# Minibinder variants against a Pseudomonas ChrR-like cupin

The target is a ChrR-like cupin domain-containing protein from Pseudomonas.

Target sequence: MLSPNSATGCTLFVKLRHLDLADSQRTVVDTRNGPWFPGLMPGLSVMPLSEFDTQHTALVRWAPETRFNSHRHYSGEEIYVLEGVFEDEFGSYPAGTWMRSTHLSTHSPFSNEGCTILVKTGHLPVAESTEALA

Starting binder sequence: GTYIVYLKDGEVYVYDDDDDDDDDKPVEIKAFDDDDDLALILKLPKGVTVTFPDNAEVIILNDSLF

In silico complex, binder last:
Amino acid sequence: MLSPNSATGCTLFVKLRHLDLADSQRTVVDTRNGPWFPGLMPGLSVMPLSEFDTQHTALVRWAPETRFNSHRHYSGEEIYVLEGVFEDEFGSYPAGTWMRSTHLSTHSPFSNEGCTILVKTGHLPVAESTEALA
Amino acid sequence: GTYIVYLKDGEVYVYDDDDDDDDDKPVEIKAFDDDDDLALILKLPKGVTVTFPDNAEVIILNDSLF
């Protein structure tokens, strides 16, 4: 049983679902003190959070004026924008925006103001899949 | 207060298990329906405890990441 308590107030992202019940591991991840690692491109930082089977969850920080390499599709299963503005050629997505993989098949994601996003991927590794034809 | 959050038949249930004292705003909850599960954003006021089922994935976010 997990009972997080917030002495100063906090925000939780929670997945409630038909997780594999044979997996008795409880995942509670506190991102407030987690380390950031360099991402795939300059200006990107990644905080890996958890794995369930083939699913991976991480925070990704975009420094201001960061652009993703246009030779690759940005491929993610689910994104929630935590802070700042996440962008692509179709629009701008401020904090509070939730997006799924069909919406995330963009060629040129970027962030002019900078942002922090939570990313969950399903059957693909965090790196590019063979389906990235750009 | 204390809240218990659980999933039943694809729907989220939030049960307030405190003594009914009106000391804070309720827990703010936004739900996003995903085909196989439910994604929730919960904003906990100071001093609020939430209990989840053992199979929940809980990510504690820093309010001031930027």

All structures and binding outcomes here are computational predictions, and none has been measured.

## 1. D37N/E57D

D37N/E57D is predicted to destabilize the complex severely relative to the parent, meaning the best design so far, here the starting binder. In the parent, D37 forms salt bridges with target K15 and R17. Binder E57 pairs its backbone with target K15, hydrogen-bonds to S50 and forms a salt bridge with K120. Asparagine removes the first charge and aspartate shortens the reach of the second. Either could matter, but the variant has no reliable pose to inspect.

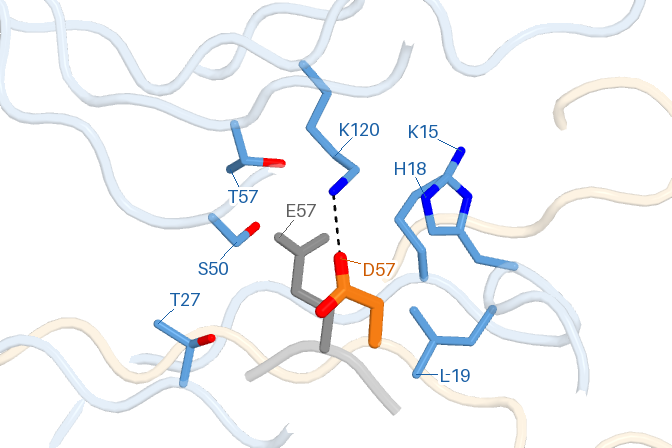
E57D near target K15, S50 and K120, with the old side chain in gray, the new one in orange and target residues in blue. Here and below, any dashes link polar atoms that lie close in one sampled model; the text counts only contacts that most of the models share.

## 2. F32K/K46H

With F32K/K46H, predicted binding comes out weaker than for the parent. Binder F32 rests against the target's aromatic Y80 and W98, while K46, in a loop, touches target A7. A charged lysine plausibly suits the aromatic patch less well than phenylalanine does. The variant cannot be placed with confidence, however, and the histidine may share the cost.

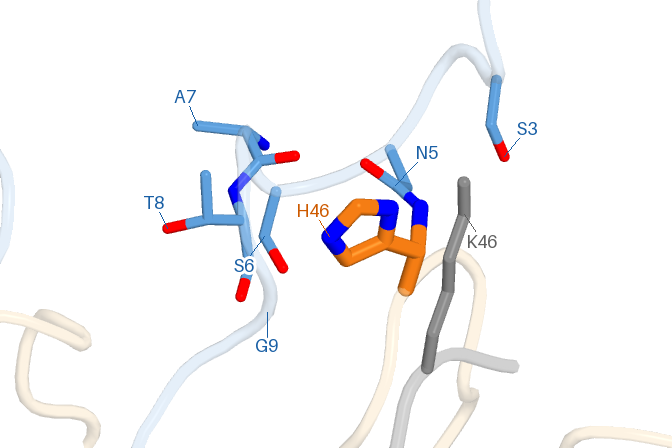
K46H beside the target stretch that includes S6, A7 and T8.

## 3. E57P/L65K

Predicted affinity following E57P/L65K decreases relative to the parent. Proline at binder position 57 has neither the carboxylate that meets target K120 nor a backbone NH for strand pairing. Binder L65, near the C-terminus, only grazes target R61, L82 and E83. That makes the proline the likelier cause, though the substitutions are not separated and the modelled pose is uncertain.

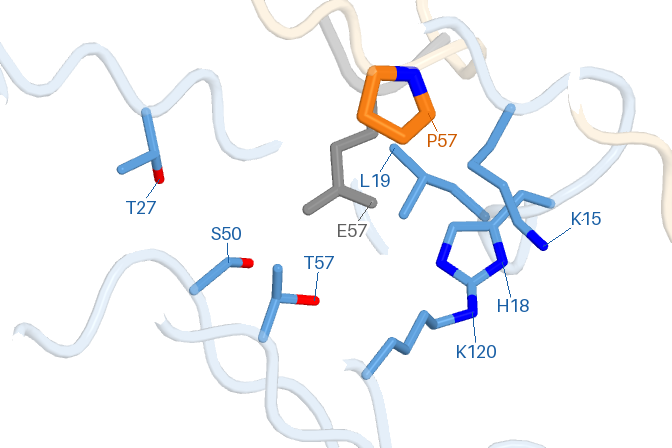
E57P among target K15, S50 and K120.

## 4. D54N

Incorporating D54N is expected to leave affinity about the same. Binder D54 sits in a loop, in marginal contact with target Q25 and R26. The asparagine hydrogen-bonds to R26 and also pairs with its backbone, while binder D63 loses contact with target C10. New hydrogen bonds at an interface edge may do little more than replace bonds to water. The parent is retained.

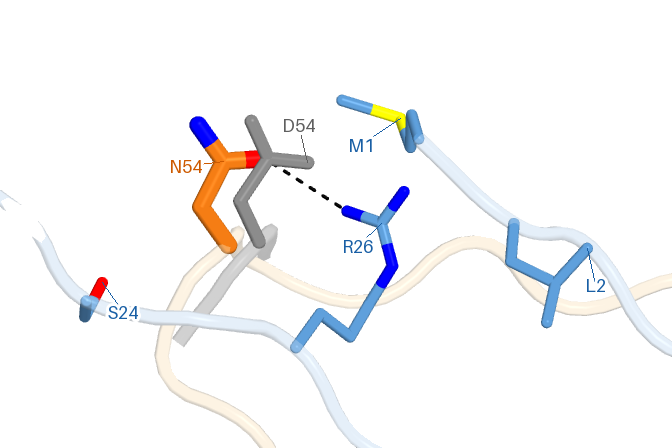
D54N near target S24 and R26.

## 5. L42I

L42I yields a binder predicted to be roughly equivalent to the parent. Position 42 lies in the binder's fourth strand, which runs alongside the target strand spanning C10 to L16. Isoleucine keeps the backbone pairing with target L12 but gives up leucine's contact with V14, which therefore appears dispensable. The substitution is not carried forward.

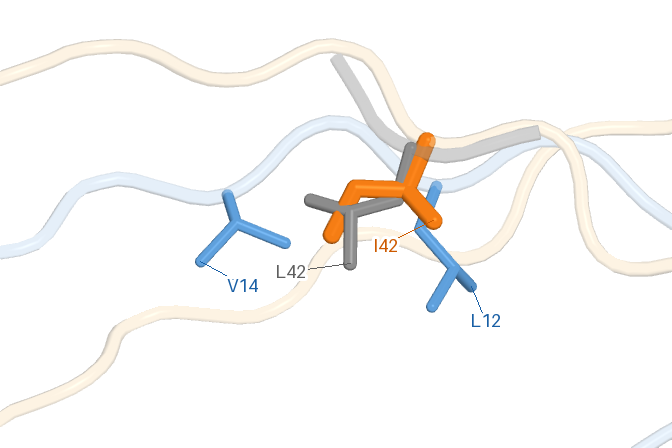
L42I next to target L12 and V14.

## 6. D54G/I59L

The computed outcome of D54G/I59L is a much less stable complex. Binder I59, in the sixth strand, pairs its backbone with target F13 and nestles against F13, L49 and L118. Leucine is similarly hydrophobic but branches farther from the backbone, so it may fit this site less well. Glycine could also loosen the binder loop at position 54, even though asparagine is tolerated there. No trustworthy pose emerges to distinguish these explanations.

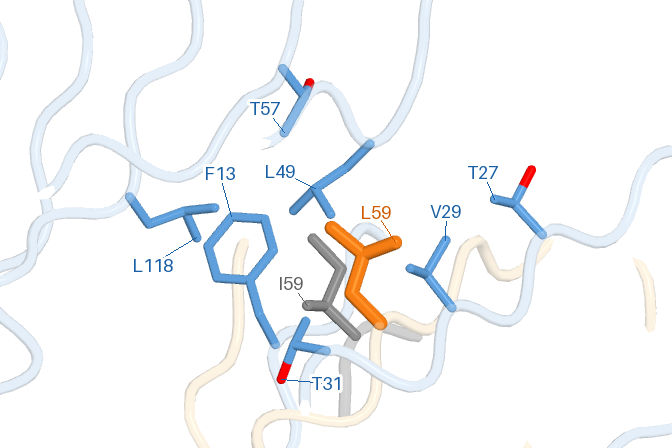
I59L surrounded by target F13, L49 and L118.

## 7. D33K/L65N

With D33K/L65N, predicted binding comes out stronger than for the parent. Binder residue 33 only skims target W98 before and after, and N65 makes no persistent target contact in this model. Elsewhere, binder D37 gains a hydrogen bond to the backbone of target H18, and F52 loses contact with target P4.

These contacts do not readily explain the gain. Lysine might ease repulsion within the binder's run of aspartates, and asparagine might suit a largely exposed tail, but neither is tested alone. This variant becomes the parent.

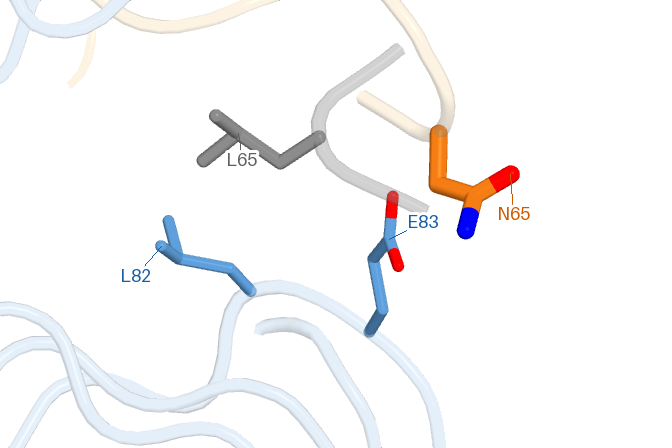
L65N near target L82 and E83, with the old binder laid onto the new pose.

## 8. A39V/L42M

Following A39V/L42M, predicted affinity increases over the parent. Both positions lie in the binder's fourth strand. A39 touches target F13 and W98, and valine keeps these contacts while also reaching K15. M42 preserves the backbone pairing with target L12 but loses the contact with V14. Farther along the binder, G47 gains backbone pairing with target S6, T51 and F52 pick up target M1 and P4 respectively, and N62 loses target R32.

Valine favors strands and may fill the space beside the aromatic rings better than alanine, although the gain belongs to the pair. Both substitutions are carried forward.

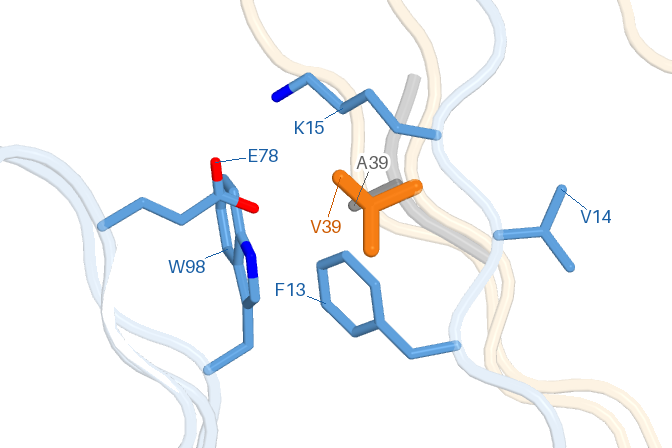
A39V facing target F13, K15 and W98.

## 9. L40V/E57W

Incorporating L40V/E57W is predicted to reduce affinity sharply. In the parent, L40 pairs its backbone with target V14 and leans on L16, which the shorter valine may not reach. Tryptophan replaces binder E57 with a bulky, neutral ring that cannot form the salt bridge to target K120. Both explanations are tentative because the variant has no dependable pose.

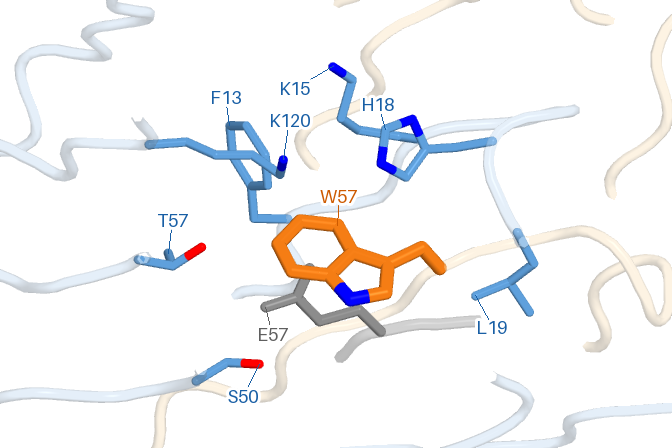
E57W near target K15, S50 and K120.

## 10. K46E/A56E

K46E/A56E yields a binder predicted to be looser than the parent. Binder residue 46 touches target A7 and T8 whichever charge it carries. Binder E56 keeps alanine's backbone pairing with target T27 and adds a salt bridge to R26, while N55 gains backbone pairing with target R17. Against this, binder P53 loses target L16, I60 loses its side-chain contact with V29, and N62 loses a backbone hydrogen bond to T11.

An exposed salt bridge may not repay these losses, and adding negative charge to an already acidic binder could also be costly. The parent stands.

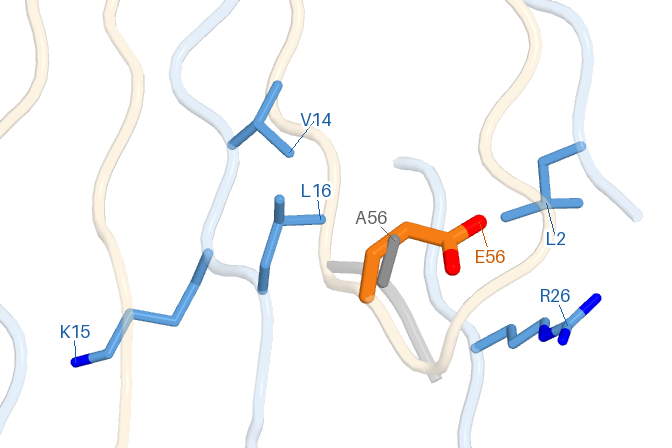
A56E near target L16 and R26.

## 11. K43Y/V58W

K43Y/V58W is predicted to destabilize the complex greatly. Binder K43 only brushes target C10 and T11. Binder V58 is much more enclosed, fitting against target L12, V14 and V28 while its backbone pairs with T27 and V29. Tryptophan probably crowds this site and disturbs the pairing. The model gives no convincing pose, and a contribution from the tyrosine cannot be excluded.

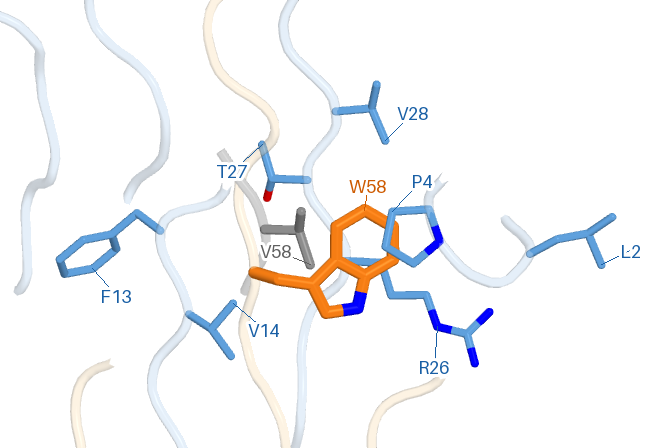
V58W among target V14, T27 and V28.

## 12. L61R

With L61R, predicted binding comes out far weaker than for the parent. Binder L61, at the end of the sixth strand, pairs its backbone with target T11 and lies against T11 and L82. The variant's pose is unreliable, but this single substitution ties the loss directly to position 61. The likely reason is that a long, charged side chain is poorly accommodated where leucine covers a largely nonpolar surface.

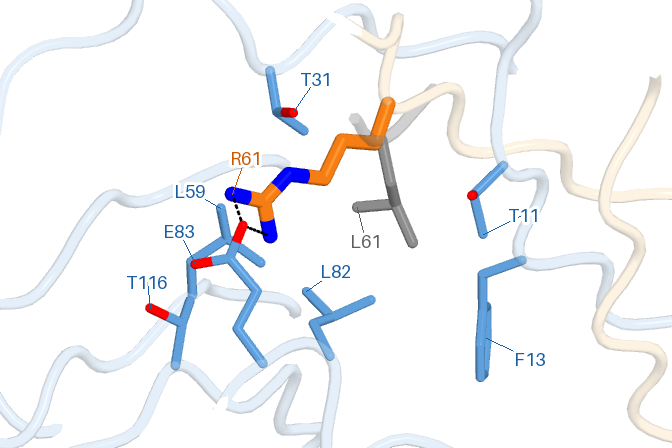
L61R near target T11, F13 and L82.

## 13. D37E/V39M

Computed affinity following D37E/V39M decreases relative to the parent. Binder D37 touches target K15 and R17 in the parent. The longer glutamate forms salt bridges with K15, R17 and R100, but also approaches the like-charged E78. Binder M39 keeps valine's contacts with target F13, K15 and W98 and adds Y80. Meanwhile, binder D34 loses its salt bridge to K15 and moves away from E78, and L40 loses target L16. Binder L61 and N62 gain contacts with target L59 and R32 respectively.

The glutamate may largely take over interactions that D34 already supplies, and methionine is more flexible and less strand-favoring than valine. Whichever matters more, the added contacts bring no predicted benefit.

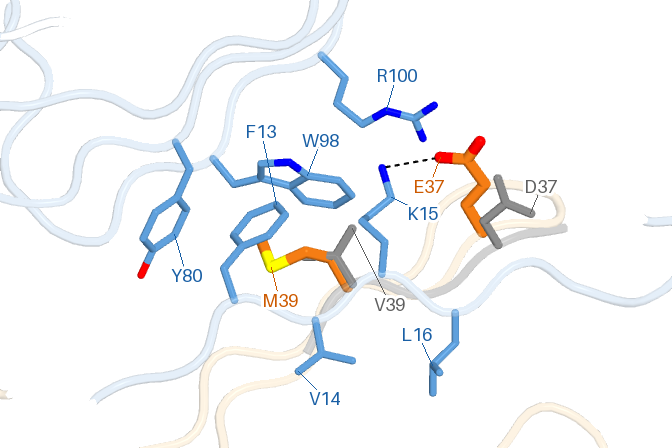
D37E/V39M near target F13, K15, Y80, W98 and R100.

## 14. L40R/L61A

Incorporating L40R/L61A is expected to reduce affinity steeply. Arginine puts a charge where binder L40 meets target L16, and alanine removes most of the side chain with which binder L61 covers target T11 and L82. No credible pose results. The loss fits a need for substantial hydrophobic side chains at these positions, as trials 9 and 12 also suggest, but cannot be divided between them.

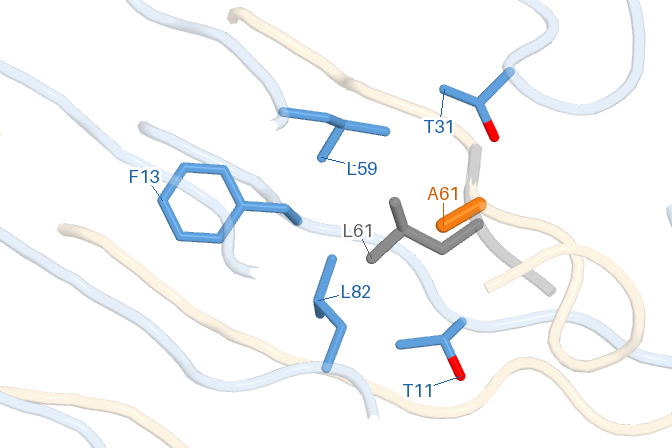
L61A facing target T11, F13 and L82.

## 15. F32L/N62Y

F32L/N62Y yields a binder predicted to be much looser than the parent. Binder L32 still touches target W98, as phenylalanine does. Binder Y62 lies against target V28, V29 and D30, without the parent's backbone hydrogen bond to T11. Binder A56 loses its pairing with target T27, V58 loses L12, and D36 loses H18. There are gains too, including a salt bridge from binder D37 to target K15 and backbone hydrogen bonds from G47 to target N5 and from D54 to target S24.

The tyrosine may shift the sixth strand in its groove, though losing the aromatic ring at position 32 could also contribute.

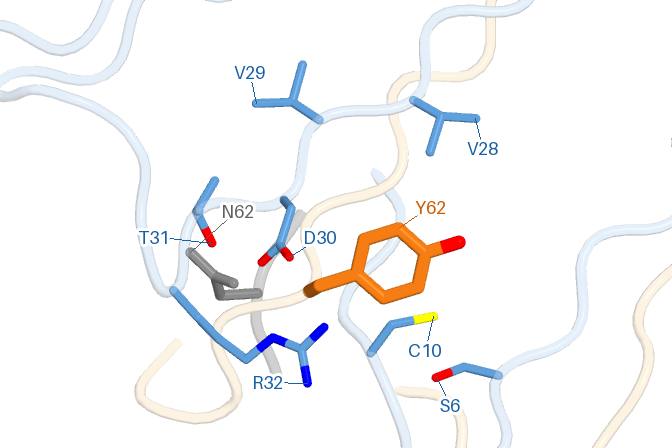
N62Y beside target V28, V29 and D30, with the old binder laid onto the new pose.

## 16. L38Y

The predicted outcome of L38Y is a more stable complex. Binder residue 38, in the fourth strand, pairs its backbone with target L16 in both designs, and the tyrosine ring adds no direct target contact. Nearby, binder L7 gains contacts with target L16 and H18, and D37 hydrogen-bonds to H18 while losing contact with K15. Binder N62 and F66 lose backbone hydrogen bonds to target T11.

The benefit therefore looks indirect, with tyrosine perhaps steadying the strand or repositioning its neighbors. This variant becomes the parent.

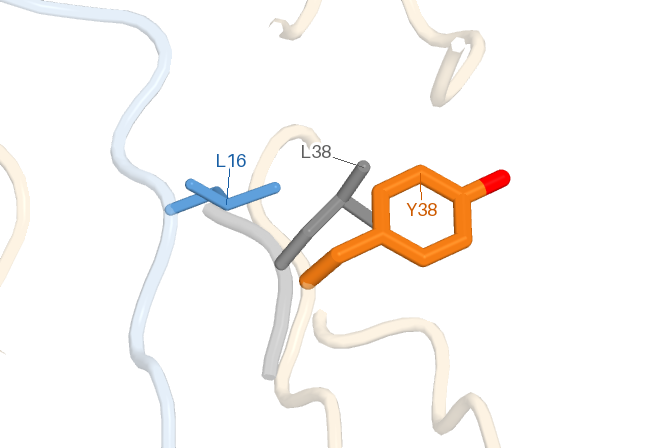
L38Y alongside target L16.

## 17. A31V/I60V

With A31V/I60V, predicted binding comes out about equal to the parent. Binder position 31 has no lasting target contact with either side chain. Binder V60 loses isoleucine's contact with target V28 but still touches C10, L12, V29, D30 and R32, and keeps the backbone bonds to V29 and T31. Binder V5 also gains target L16. Valine shares isoleucine's branching next to the backbone, which may be enough to preserve the fit. The parent is retained.

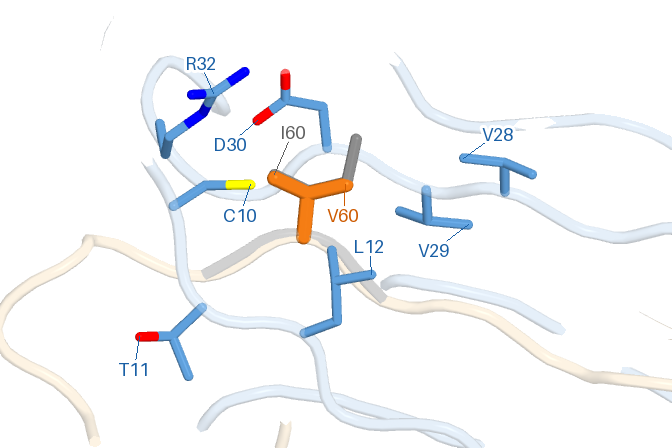
I60V among target C10, L12, V28 and V29.

## Final design

The best design is the variant from trial 16, which carries D33K/L38Y/A39V/L42M/L65N. Its modelled interface is confident, and it is predicted to bind far better than the starting binder.

Final binder sequence: GTYIVYLKDGEVYVYDDDDDDDDDKPVEIKAFKDDDDYVLIMKLPKGVTVTFPDNAEVIILNDSNF

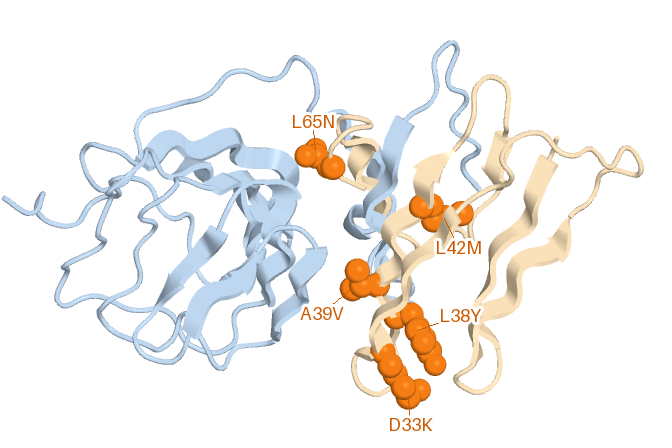
The whole final complex, with the target in pale blue, the binder in pale orange and the side chains that differ from the start as orange spheres.

## What the target wants from a binder

The predictions favor a binder that holds the target's C10 to L16 strand between two strands of its own. Binder residues 38, 40, 42 and 44 pair with one side, and 57, 59 and 61 with the other. Binder residues 58 and 60 also pair with the target's T27 to T31 stretch.

Along these strands, the favored side chains are hydrophobic and closely sized: V39 and I41 against target F13, L40 against L16, V58 against L12 and V28, I59 against F13, L49 and L118, and L61 against T11 and L82. Position 42 accommodates leucine, isoleucine or methionine, and position 60 isoleucine or valine. Tyrosine is preferred to leucine at 38, apparently indirectly, and the best design retains F32 beside target Y80 and W98.

Acidic side chains suit the target's basic residues, with binder D34 near K15 and R100, and E57 near R17 and K120. Every variant replacing E57 is predicted to bind less well, although each also carries another substitution.

The clearest thing to avoid is arginine at binder position 61. Paired substitutions also argue, less directly, against bulky rings at 57, 58 or 62, proline at 57, reshaping I59, and shrinking or charging L40 or L61. Extra salt bridges bring no predicted gain in the variants that also lose existing contacts, so the predictions favor preserving the strand pairing and hydrophobic fit first.